Q: The target is the LysR family transcriptional regulator YiaU: MTKLQLKYRELKIISVIAASENISHAATVLGIAQANVSKYLADFESKVGLKVFDRTTRQLMLTPFGTALLPYINDMLDRNEQLNNFIADYKHEKRGRVTIYAPTGIITYLSKHVIDKIKRYR

The starting nanobody, numbered sequentially, is: EVQLVESGGGLVQAGGSLRLFCAASGFTVGIFYMAWLRQAPGKRREWVADIRTRGRTRYADSVKDRFTISRDNAKNTVSLQMNSLKPEDTAIYFCARLYGFFFPNSPNVEEGVAYWGQGTQVTVSS

A: All structures and binding outcomes here are model predictions, with nothing measured.

Q: How does the first trial, Gly100→Asp in the binder's CDR3, fare?

A: It comes out behind the starting design in the prediction, so the start remains the current lead. Aspartate adds charge and limits backbone freedom, but neither design is placed reliably on the target, so contacts cannot explain the result.

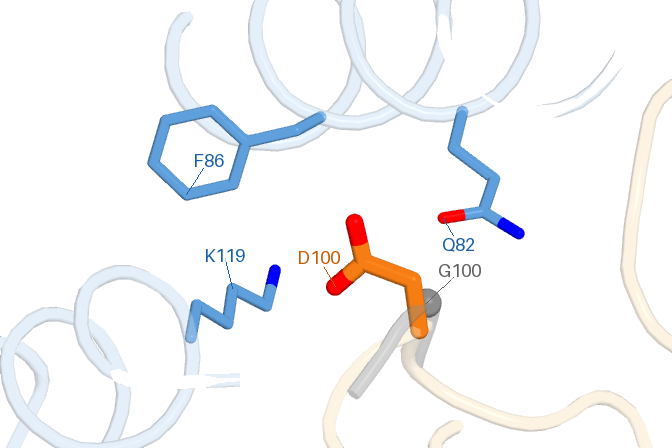
Gly100→Asp, with the old binder overlaid on the new pose, shows the old residue in gray, the new in orange, and target Gln82, Phe86 and Lys119 in blue. In every panel, a dashed line is a polar contact in that particular model; the text follows the consensus of the predictions, so the two can differ.

Q: What about Arg52→Gln in CDR2?

A: The swap is computed to be unfavorable and is dropped. It removes a positive charge, though without a dependable pose for either version, no lost partner can be identified.

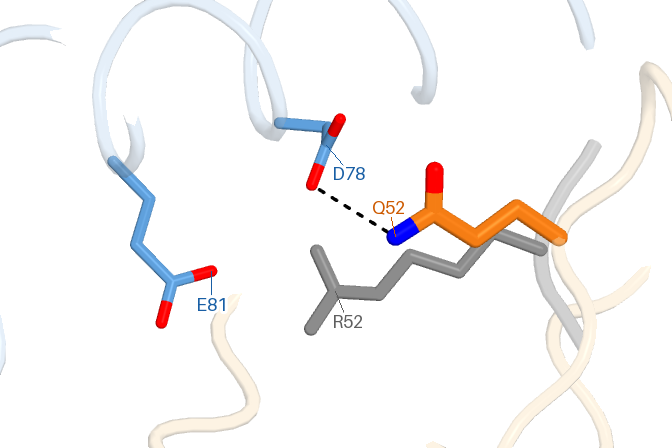
Arg52→Gln is shown with target Asp78 and Glu81.

Q: And Tyr99→Lys in CDR3?

A: By the model, this variant is less likely to bind, so tyrosine stays. An aromatic ring gives way to a flexible, charged chain, but the docking is too uncertain to say why that matters.

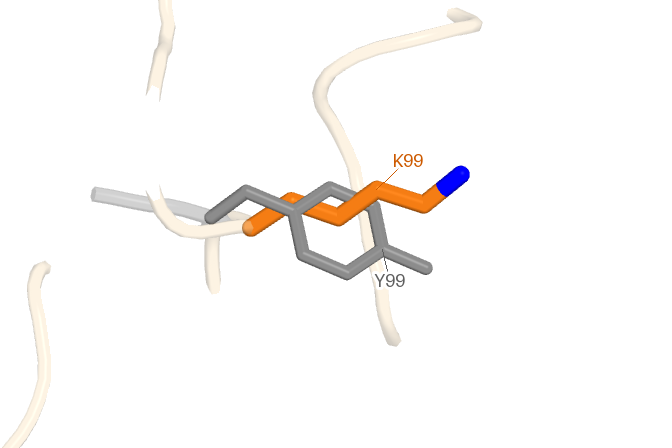
Tyr99→Lys appears with the old binder overlaid on the new pose and no target residue near enough to draw.

Q: What does Phe103→Leu do in the same loop?

A: It comes out about level in the prediction, and phenylalanine is retained. Both side chains are hydrophobic, and neither design has a trustworthy pose to interpret.

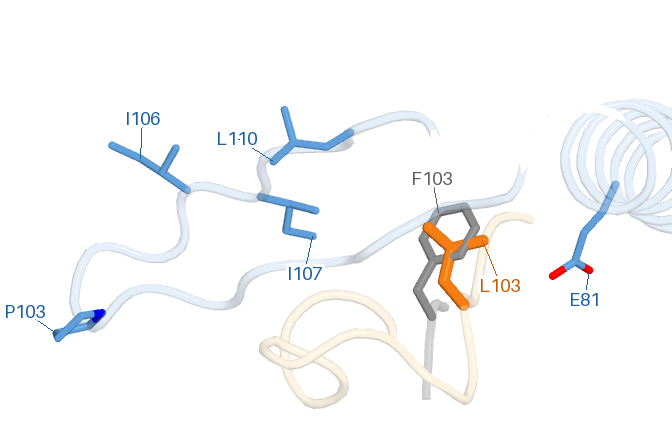
Phe103→Leu is shown with target Glu81, Pro103, Ile106, Ile107 and Leu110.

Q: How does Arg54→Thr in CDR2 compare?

A: It comes out ahead in the prediction and becomes the current lead. The nanobody now takes a well-defined position, with its Thr54 against target Asp75. A short side chain may fit here more easily than a long arginine, although the earlier pose is too uncertain for a direct comparison.

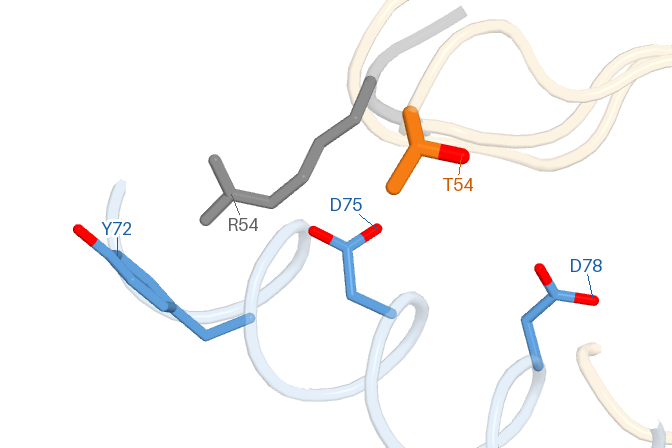
Arg54→Thr is shown with target Tyr72, Asp75 and Asp78.

Q: With Thr54 in place, what comes of Tyr99→Val?

A: The model finds it about as likely to bind, and the current lead keeps tyrosine. Tyr99 rests against target Val16, Ala19 and Val29 and hydrogen-bonds to His25. Valine retains only the Val16 and Ala19 contacts, which suggests that covering this nonpolar helical patch matters more than the hydrogen bond.

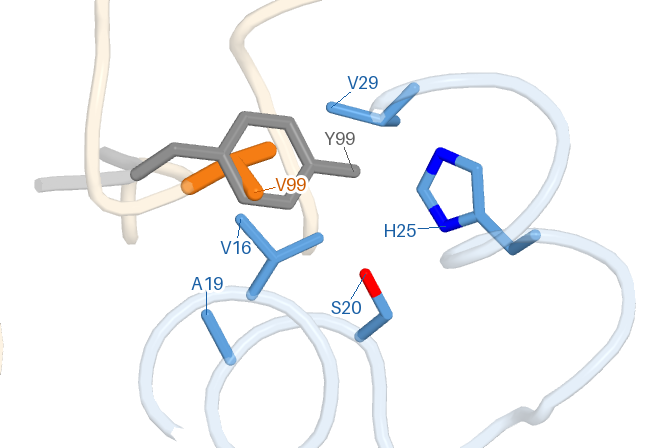
Tyr99→Val is shown with target Val16, Ala19, Ser20, His25 and Val29.

Q: What happens with Arg56→Lys in CDR2?

A: It falls far behind in the prediction and is discarded. Arg56 forms a salt bridge with target Asp78 and lies against Gln82, whereas the lysine variant has no reliable placement. Since both are positive, arginine's reach and flat guanidinium group probably matter beyond charge alone.

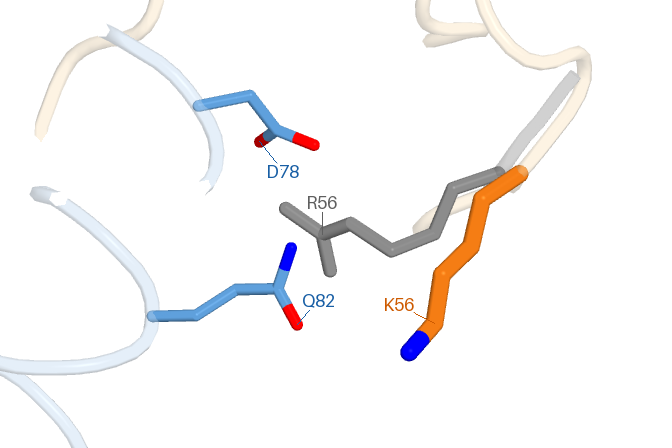
Arg56→Lys is overlaid on the earlier design's pose, beside target Asp78 and Gln82.

Q: And Tyr115→Lys in CDR3?

A: This variant is far more likely to bind, by the model, and takes over as the current lead. Tyrosine only grazes target Ala19, Ser20 and Glu21, and lysine just brushes Glu21. A positive charge plausibly suits that acidic loop residue, but such light contact does not fully explain so large a change.

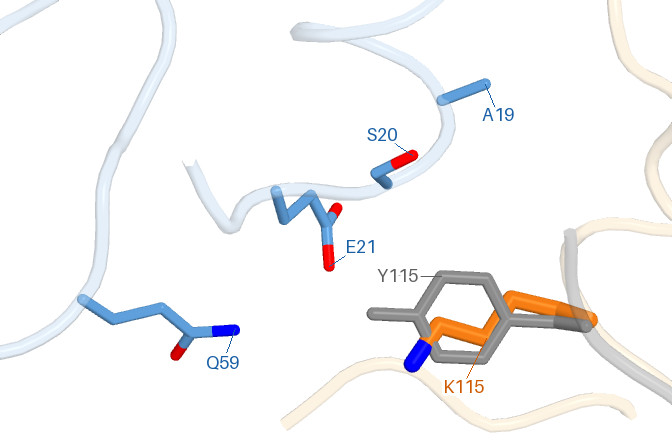
Tyr115→Lys is shown with target Ala19, Ser20, Glu21 and Gln59.

Q: How does Ile31→Ala in CDR1 turn out?

A: It is computed to be unfavorable, so isoleucine stays. Both residues touch target Leu70 and Pro71 and make a backbone hydrogen bond to Asn74. With the partners unchanged, the likely difference is that alanine's lone methyl group covers less of this hydrophobic surface.

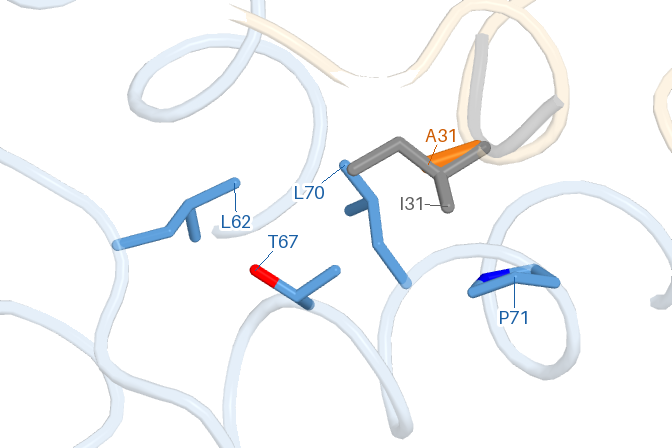
Ile31→Ala is shown with target Leu62, Thr67, Leu70 and Pro71.

Q: What does Arg56→Lys do now that the binder carries Lys115?

A: Again it is computed to be strongly unfavorable, and arginine is kept. The salt bridge to target Asp78 disappears, and close contact with Gln82 fades to a graze. Binder Arg58 also loses its salt bridge to target Glu81, so the swap seems to unsettle neighboring interactions along this acidic stretch.

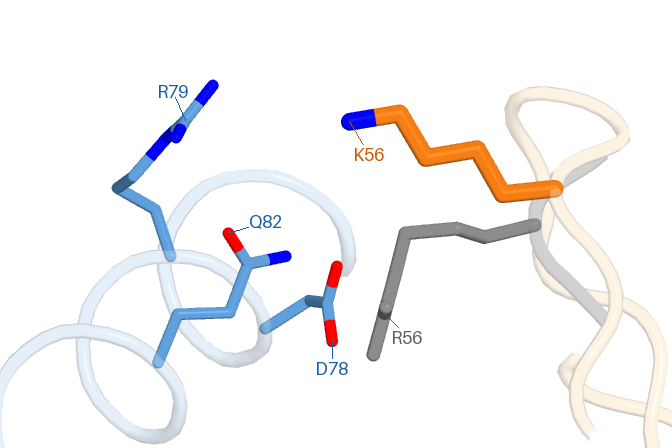
Arg56→Lys is shown with target Asp78, Arg79 and Gln82.

Q: What about Gly100→Pro in CDR3?

A: The prediction puts it ahead, and Pro100 joins Thr54 and Lys115 in the current lead. Glycine only skims target Ser15 and Leu77, while proline nestles against both and against Val16. Elsewhere, binder Thr54 gains a backbone hydrogen bond to target Asp75, and binder Tyr99 gains a hydrogen bond to target Ser20. Proline's ring probably fills a largely nonpolar gap and steadies the loop. That reading fits the earlier setback with charged aspartate, though that trial has no dependable pose.

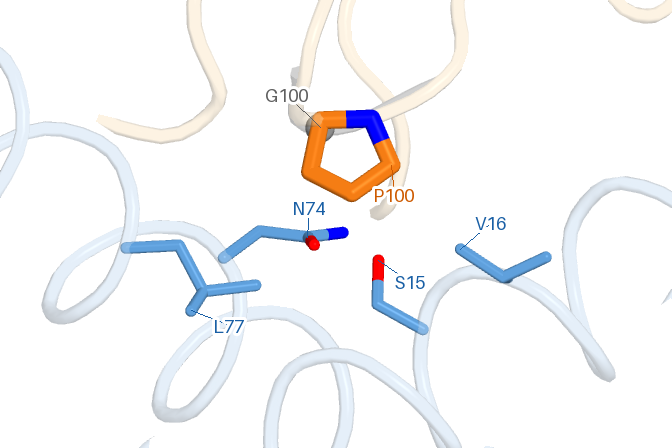
Gly100→Pro, with the old binder overlaid on the new pose, is shown with target Ser15, Val16, Asn74 and Leu77.

Q: How does Tyr33→Gly in CDR1 fare?

A: Binding becomes less likely, by the model, and the swap is rejected. Tyr33 leans on target Asn74 and hydrogen-bonds to the backbone of Asn74 and Asp78, while glycine makes no lasting contact. Binder Ile31 also loses target Thr67, and binder Phe32 loses target Leu70, suggesting that the tyrosine helps seat its neighbors.

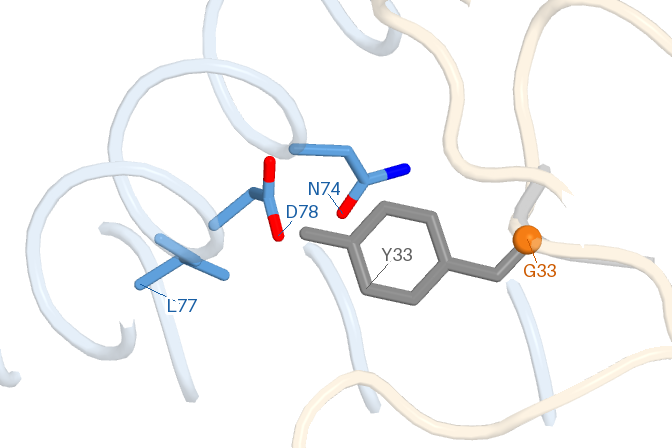
Tyr33→Gly is shown with target Asn74, Leu77 and Asp78.

Q: And Glu111→Gly in CDR3?

A: It is computed to be roughly neutral, leaving the current lead unchanged. Neither residue consistently touches the target, which may be why removing the side chain matters so little.

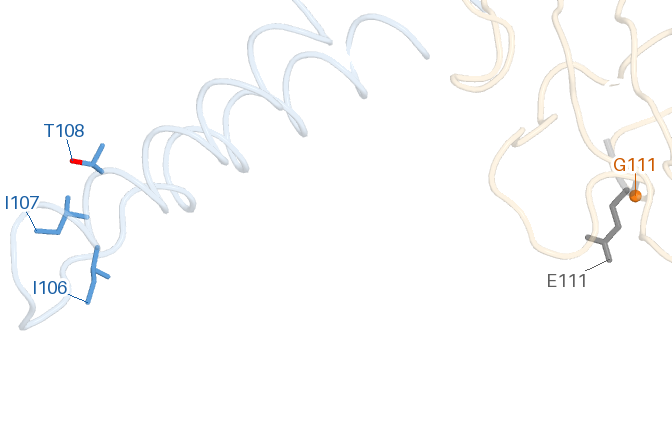
Glu111→Gly is shown with target Ile106, Ile107 and Thr108.

Q: What comes of Arg56→Asn?

A: It comes out behind in the prediction, so Arg56 remains. Short, neutral asparagine makes only glancing contact with target Asp78 and Gln82, giving up the salt bridge and the close fit. This again points to a preference for arginine, though the contacts do not clearly explain why lysine fares worse.

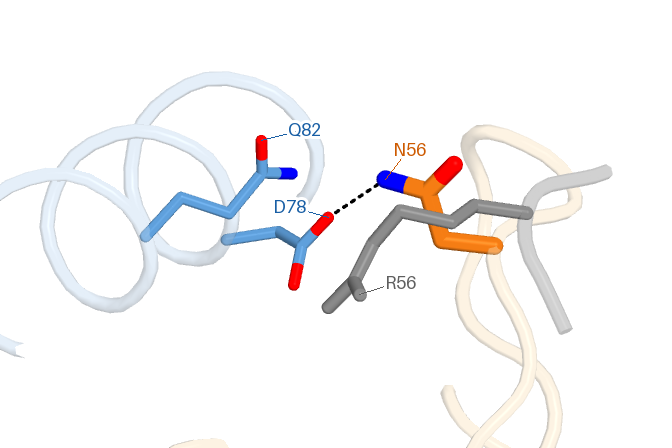
Arg56→Asn is shown with target Asp78 and Gln82.

Q: How about Ile31→Asn in CDR1?

A: By the model, it is less likely to bind, and isoleucine is kept. Asparagine preserves the contact with target Pro71 and the backbone hydrogen bond to Asn74, but loses Thr67 and Leu70. Together with the alanine trial, this suggests that the patch prefers a sizeable hydrophobic side chain.

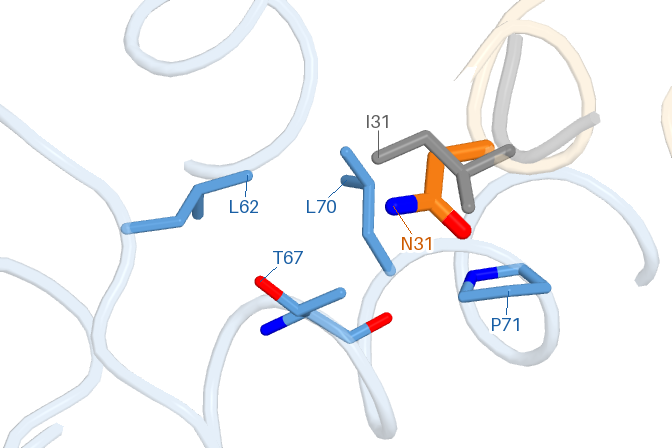
Ile31→Asn is shown with target Leu62, Thr67, Leu70 and Pro71.

Q: Which design is best overall?

A: The one carrying Arg54→Thr, Gly100→Pro and Tyr115→Lys, which comes out far ahead of the start in the prediction and has a confidently modelled interface: EVQLVESGGGLVQAGGSLRLFCAASGFTVGIFYMAWLRQAPGKRREWVADIRTTGRTRYADSVKDRFTISRDNAKNTVSLQMNSLKPEDTAIYFCARLYPFFFPNSPNVEEGVAKWGQGTQVTVSS

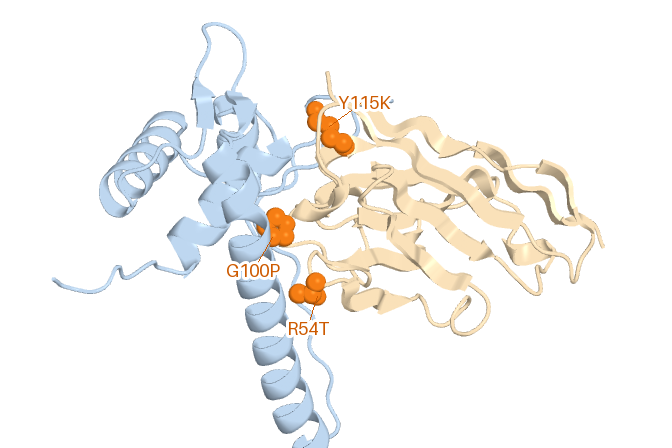
The whole final complex shows the target in pale blue, the binder in pale orange, and the side chains that differ from the start as orange spheres.

Q: What does this target want from a binder?

A: The predictions favor hydrophobic cover for its helices. Binder Ile31 sits on target Thr67, Leu70 and Pro71, and binder Pro100 on target Ser15, Val16 and Leu77, while position 99 accepts tyrosine or valine against target Val16 and Ala19. Binder Phe32 and Phe101 extend that cover, though no swap tests them.

Polar partners complete the modelled interface. Binder Tyr33 hydrogen-bonds to the target backbone, and the compact Thr53 and Thr54 meet target Asp75. Binder Arg52 and Arg56 form salt bridges with target Asp78, as binder Arg97 and Lys115 do with target Glu21, although Thr53 and Arg97 are also untested.

On the binder, the predictions argue against replacing Arg52 or Arg56, even with lysine at 56. They also disfavor a small or polar residue at 31, stripping the ring from 33, and placing lysine at 99 or aspartate at 100, where the target surface is largely nonpolar.